# A nanobody against archaeal ribosomal protein eL18

The target was eL18, a protein of the large ribosomal subunit in archaea.

Target sequence: MSKKNPRIRKLVKKLKQKSHQEGTKIWKDIAERLEKPRSNYSEVNISKINRHVKEGEDIIVPGKVLGSGRLEKPVNIAALDFSDTAITKIKQADGEHLSIEELIQKNPKGSGITIIG

The binder was a nanobody of 125 residues.

Starting sequence: EVQLVESGGGLVQPGGSLRLSCAASGFDVSLYLVAWFRQAPGKEREGVSGIQTKYGTTYYADSVKGRFTISSDNAKNTVYLQMNSLRPEDTAVYYCARTKRLGLPGIPPELYGYWGKGTLVTVSS

Predicted structure:
């Protein structure tokens, strides 16, 4: 973790702790992706999310969500960052944008989460 | 279109029981926070109980804990409120409601964008 900013280091520790507490792999998988260099983080457009999700899914993008495309279903999307356009499109589709930390609080067992990116 | 239709209200004596049903259409009840609210004459609408099956959570107002039970039958797309040990102060119109957006947990009525027409519950001897 030599070059990670403090927020990412804290998030990685939280993810690993939650994975151990709940006995699930999803949080550890996200933590391992975030331990990699920042150049490996995902950049995912709304159009890719729209193609791969069902109504009501919880989505994690280990990186940034970009605003290109259409979102036609309500979904909860957690990521490290969102463009302003992405936030607007998620809200217009009656979904919610979240930090990864917020999704951990809402869905601590990680049930039904899809990783995109 | 999203619709919520309550049924099961009526007149019951103190100490009695009723089961309210909320039949939903236009959305999957398992994905959203669905809640019961009630409004007695001259009072503000208040939250009674809510369920979010997706995350396995329920909540109850303190005034109804231990007496009321919320549940869902996802195959029937229906939410139930079993009301036991009813008191005169439980008299109200009971409303079923769904949040405006996916993933917004909440108790305040302003977070809810879809409401049924209500079903009257009267607890009186």
């Amino acid at each position: 973790m030599s070059k990670k900013n403090p927020r990412i280091r804290k998030l990685v520790k939280k993810l690993k702790q939650k994975s151990h507490q709940e006995g699930t792999k999803i949080w550890k998988d996200i933590a391992e992706r975030l331990e990699k260099p920042r150049s490996n983080y995902s950049e995912v457009n709304i159009s890719k999310i729209n193609r791969h999700v069902k109504e009501g899914e919880d989505i994690i993008v280990p990186g940034k969500v970009l605003g290109s495309g259409r979102l036609e279903k309500p979904v909860n999307i957690a990521a490290l960052d969102f463009s302003d356009t992405a936030i607007t499109k998620i809200k217009q589709a009656d979904g919610e944008h979240l930090s990864i930390e917020e999704l951990i609080q809402k869905n601590p067992k990680g049930s039904g989460i899809t990783i995109i990116g | 279109e999203v619709q919520l239709v309550e049924s099961g209200g009526g007149l019951v004596q103190p100490g009695g029981s009723l089961r309210l049903s909320c039949a939903a259409s236009g959305f999957d009840v398992s994905l959203y926070l669905v809640a019961w609210f009630r409004q007695a004459p001259g009072k503000e609408r208040e939250g009674v109980s809510g369920i979010q099956t997706k995350y396995g959570t329920t909540y109850y107002a303190d005034s109804v804990k231990g007496r009321f039970t919320i549940s869902s039958d996802n195959a029937k797309n229906t939410v139930y409120l079993q009301m036991n040990s009813l008191r005169p102060e439980d008299t109200a119109v009971y409303y079923c409601a769904r949040t405006k957006r996916l993933g917004l947990p909440g108790i305040p009525p302003e977070l809810y964008g879809y409401w049924g027409k209500g079903t009257l519950v009267t607890v009186s001897s």

The site on eL18 combined a charged stretch from K54 to D58, a patch from P74 to N76, an acidic stretch from D94 to E96, and an edge formed by K106 and N107. Numbering is sequential along each chain and follows no antibody scheme.

Each trial mutated the best design so far, called the baseline. All structures, gains, losses and ties described here were computed rather than measured.

## The binding loops and their footholds

Trial 1 combined Y55R and L102T. On this prediction, the pair would make binding much weaker. The binder's Y55, in CDR2, had hydrogen-bonded to target D58 and rested against D58, K106 and N107. Its L102, in CDR3, had covered target G56, P74, V75 and N76, with a backbone hydrogen bond to D94. The variant could not be placed reliably. Losing either the aromatic ring or leucine's nonpolar surface could have been responsible.

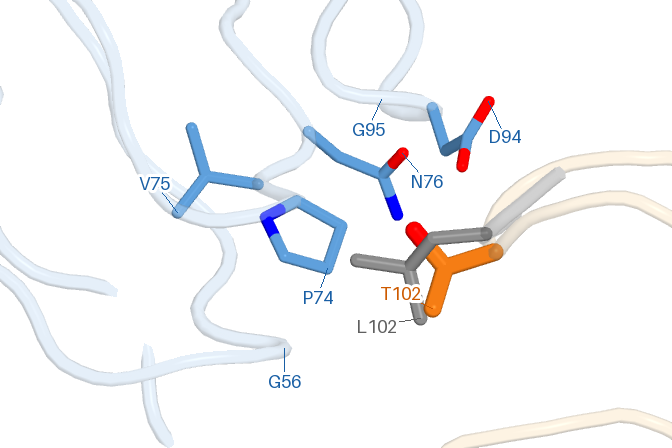
L102T laid onto the earlier pose near target G56, P74, N76 and D94, with the old side chain gray, the new one orange and target residues blue. Dashes in these pictures mark polar contacts in a single prediction; only those that persist from model to model count as bonds in the text.

Trial 2 made Y32Q in CDR1, which was predicted to render the nanobody far less able to bind. The tyrosine had hydrogen-bonded to target E55, and the variant found no convincing position. Glutamine can also form hydrogen bonds, so that ability alone was apparently not enough.

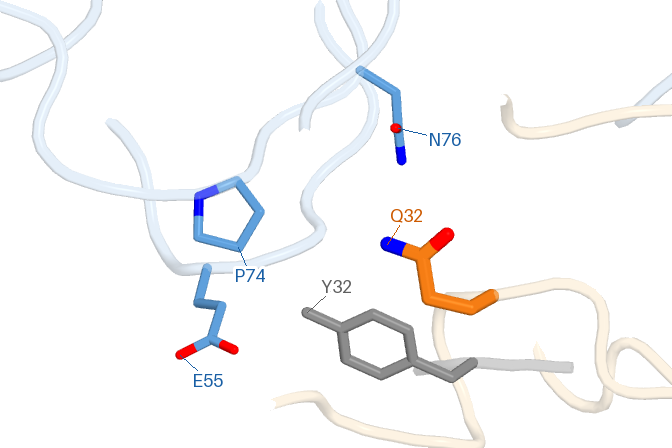
Y32Q beside target E55, P74 and N76.

Trial 3, Q52L in CDR2, appeared to have little effect on modelled binding. Neither side chain made lasting contact with the target, which may explain the tie. The starting design remained the baseline.

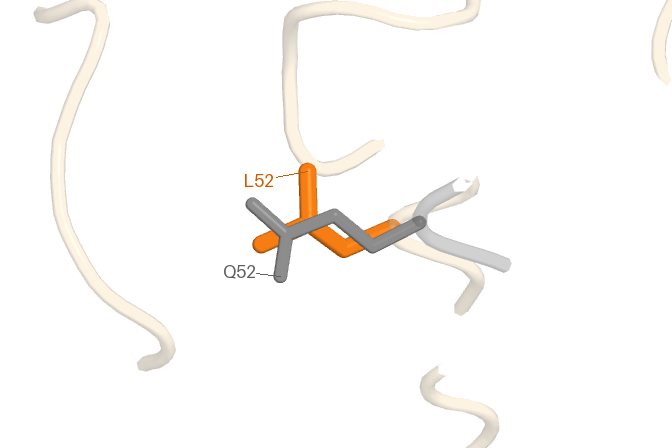
Q52L, with no target residue close enough to draw.

Trial 4 paired L31S with L102N, and the computed effect was strongly unfavorable. The binder's L31, in CDR1, had lain against target E55 and G56, while its L102 covered the patch around target P74. Both became smaller, polar residues, plausibly removing useful packing, and no dependable complex emerged.

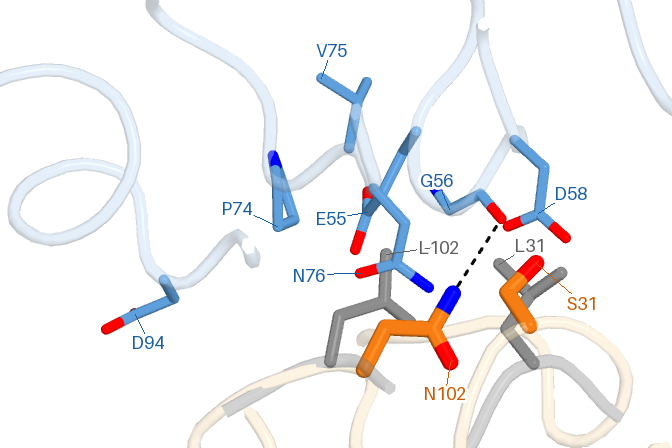
L102N and L31S near target E55, G56, P74 and N76.

Trial 5 joined L102T to G103K. The predicted verdict was a much poorer binder, with no settled placement. The binder's G103 had only grazed target N76 and K106, but glycine permits backbone turns that other residues resist. A distorted CDR3, lost leucine packing or both could account for the drop.

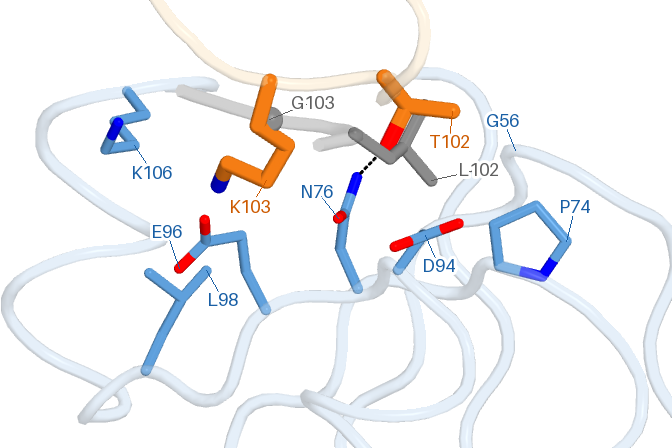
L102T and G103K among target P74, N76, D94, E96 and K106.

Trial 6 made Y55K and G103S, which by this prediction would weaken binding greatly. Lysine might in principle pair with target D58, but it lacks tyrosine's flat ring and would bring positive charge near target K106. The modelled complex was too uncertain to confirm this, and the serine may also have contributed.

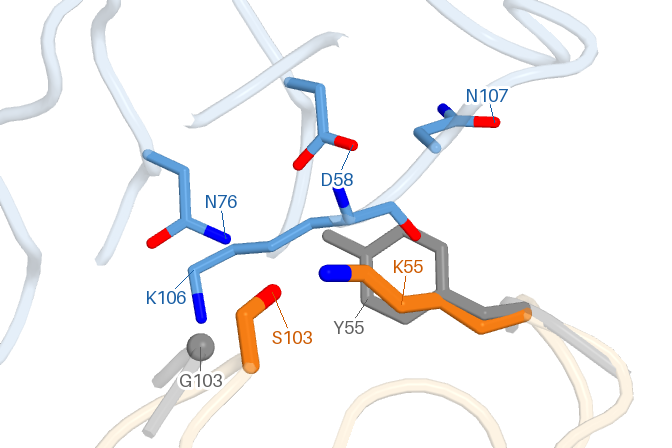
Y55K and G103S laid onto the earlier pose near target D58, N76, K106 and N107.

## Around target E55 and E96

Trial 7 combined Y32L and R101E, which were expected to leave the nanobody a far weaker binder. Its R101, in CDR3, had leaned on target D94, hydrogen-bonded to the G95 backbone and formed a salt bridge with E96. Its Y32 had bonded to target E55. No reliable arrangement replaced these contacts, and a glutamate facing that acidic stretch would probably be repelled.

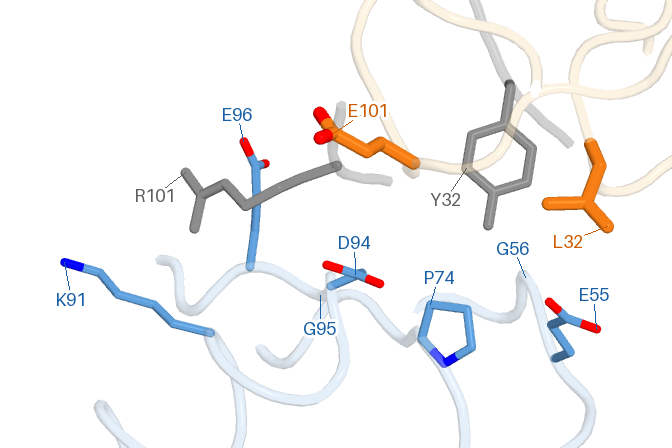
R101E and Y32L with target E55, G56, D94, G95 and E96.

Trial 8 made Y32L alone, and it appeared to improve predicted binding. Leucine traded the hydrogen bond to target E55 for packing against E55 and G56. Since glutamine had fared badly here, nonpolar contact with this loop seemed to matter more than hydrogen bonding.

Elsewhere, binder D28 gained a salt bridge to target K54, binder L31 settled against that same lysine, and the binder's own K54 added packing against target D58. Binder R101 lost its salt bridge to target E96. The result also pointed to R101E as the damaging mutation in the previous pair. Y32L was carried into the baseline.

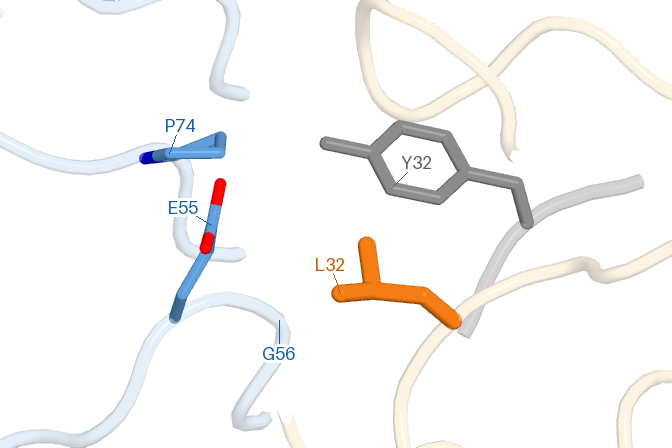
Y32L beside target E55, G56 and P74.

## CDR2 and the margins of the interface

Trial 9 paired F27N with Y55T, and the modelled effect was sharply unfavorable. Binder F27 had only brushed target E55, whereas binder Y55 now hydrogen-bonded to both D58 and N76 on the target. The variant had no clear binding position. Threonine was probably too short to replace tyrosine, though losing phenylalanine might also have unsettled CDR1.

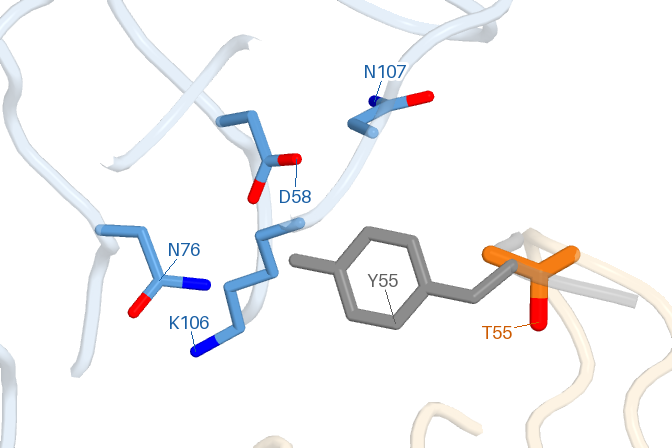
Y55T laid onto the earlier pose near target D58, N76, K106 and N107.

Trial 10 combined Q52L with G113A in CDR3. The computed verdict was an improved binder, and both mutations joined the baseline. Neither position touched the target consistently before or after, so contacts did not explain the gain. Q52L had been neutral in the starting design, but G113A was never tested alone.

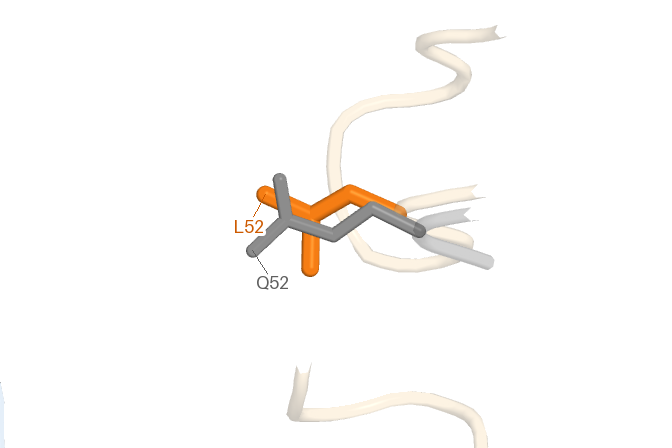
Q52L, with no target residue within drawing distance.

## CDR3 at the P74 patch

Trial 11 made G26K and L102V. On this prediction, they would make binding stronger, and both were kept. Binder position 26 barely reached target E55 with either residue. The binder's V102 retained packing against target P74, N76 and G95 and the backbone bond to D94, while giving up G56 and V75. Binder Y55 lost its hydrogen bond to target N76.

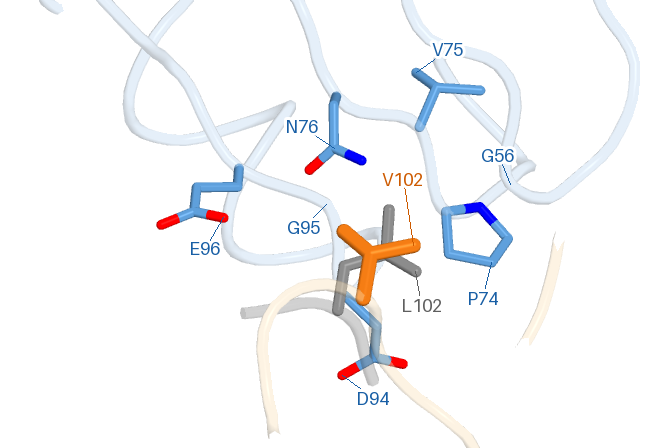
L102V among target G56, P74, V75, N76, D94 and G95.

Trial 12, the reversal V102L, was predicted to make the nanobody bind far less well. Yet leucine regained target G56 and V75 while losing G95, and binder Y55 recovered its bond to target N76. With binder K26 unchanged, this isolated valine as the better residue in this background. The contacts did not show why, although a compact, branched side chain may have fitted with less strain. Valine stayed.

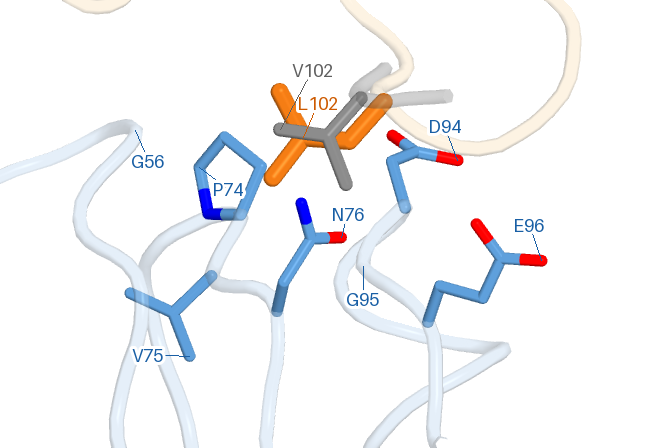
V102L among target G56, P74, V75, N76, D94 and G95.

## CDR1 along the target's K54 loop

Trial 13 joined D28W to L32S and appeared to impair modelled binding severely. Tryptophan could not keep the binder's salt bridge to target K54, and serine offered little nonpolar surface for target E55 and G56. Either loss might explain why no credible complex formed.

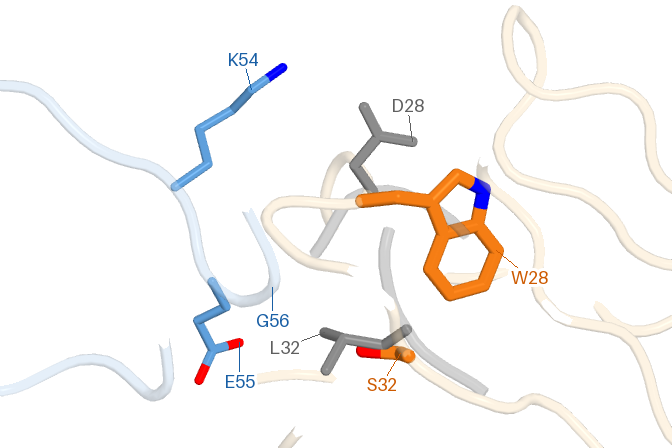
L32S and D28W laid onto the earlier pose near target K54, E55 and G56.

Trial 14 made L31G and G103A, with a strongly unfavorable predicted effect and an uncertain placement. Binder L31 had rested on target K54, G56 and E57, and glycine removed that side chain entirely. Binder G103 had only skimmed target E96 and K106, but alanine may have restricted its loop.

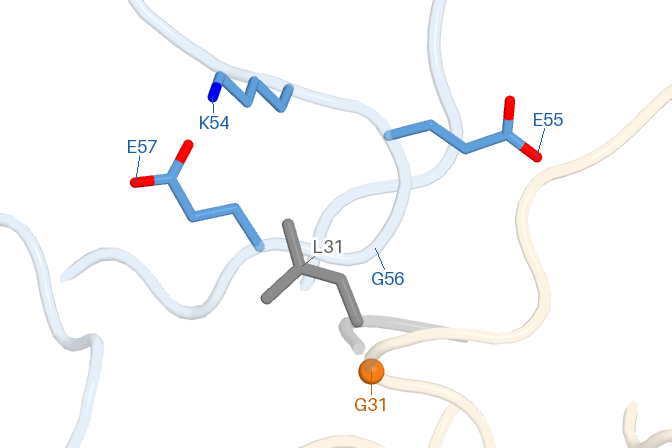
L31G beside target K54, E55, G56 and E57.

Trial 15 paired L31D with L111G. The modelled verdict was a much weaker binder with no well-defined position. Aspartate replaced leucine's packing surface with a negative charge near target E55 and E57, which probably suited them poorly. Binder L111 had no regular target contact but may have supported CDR3.

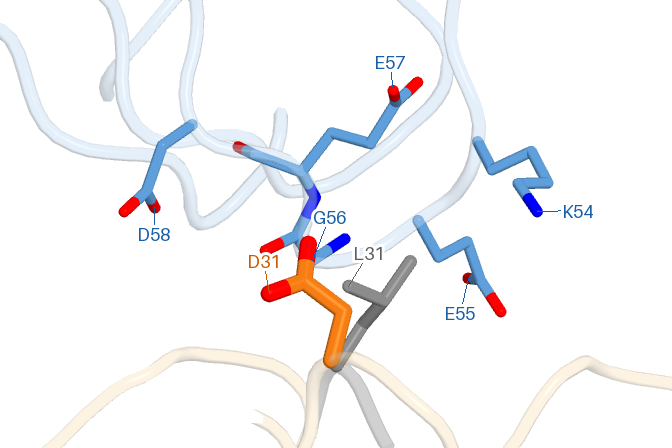
L31D laid onto the earlier pose beside target K54 through D58.

Trial 16 combined L32V and Y55T, which on this prediction would make binding far weaker. Both shortened a contacting side chain, one facing target E55 and G56, the other target D58, K106 and N107. Lost reach was a plausible cause, but the variant could not be positioned well enough to tell. The baseline stood.

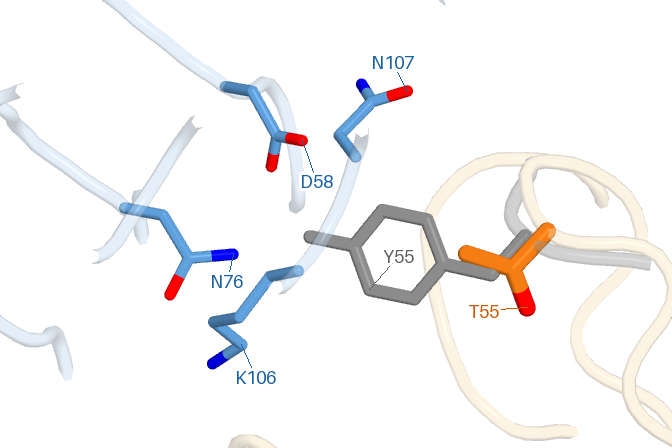
Y55T laid onto the earlier pose beside target D58, N76, K106 and N107.

## The interface as a whole

The best design came from trial 11 and carried G26K, Y32L, Q52L, L102V and G113A. Its predicted binding was far better than that of the starting design, although the modelled interface was only moderately certain.

Final sequence: EVQLVESGGGLVQPGGSLRLSCAASKFDVSLLLVAWFRQAPGKEREGVSGILTKYGTTYYADSVKGRFTISSDNAKNTVYLQMNSLRPEDTAVYYCARTKRVGLPGIPPELYAYWGKGTLVTVSS

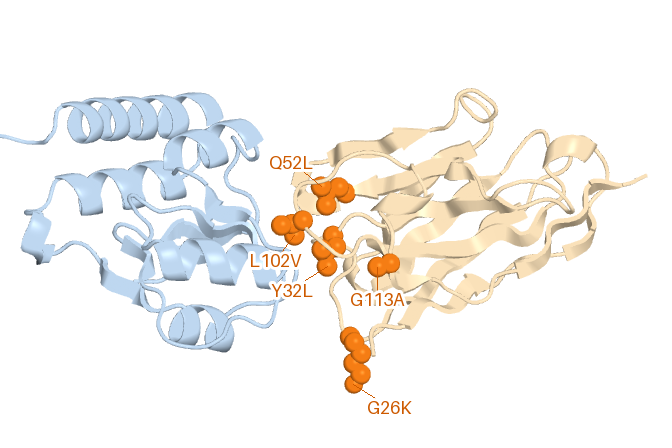
The final complex, with the target pale blue, the binder pale orange and side chains that differ from the start as orange spheres.

The predictions favored nonpolar packing surrounded by complementary charges. In CDR1, that meant leucines at 31 and 32 against the loop around target G56. In CDR2, it meant keeping Y55, whose ring and hydroxyl engaged target D58, K106 and N107. In CDR3, it meant valine at 102 against target P74, N76 and G95, with its backbone bonded to D94. Around these, binder D28 paired with target K54, while the binder's K54, R98 and K100 formed salt bridges with target D58, E55 and D94, respectively.

The clearest things to avoid were glutamine at binder position 32, glutamate at 101 and, in the final background, leucine at 102. Replacing binder D28, L31, Y55 or G103, or making 102 polar, also accompanied large predicted losses, though only in paired mutations. Overall, the predictions favored a binder that met this target's acidic residues with positive charge and its loops with nonpolar side chains of a fitting size.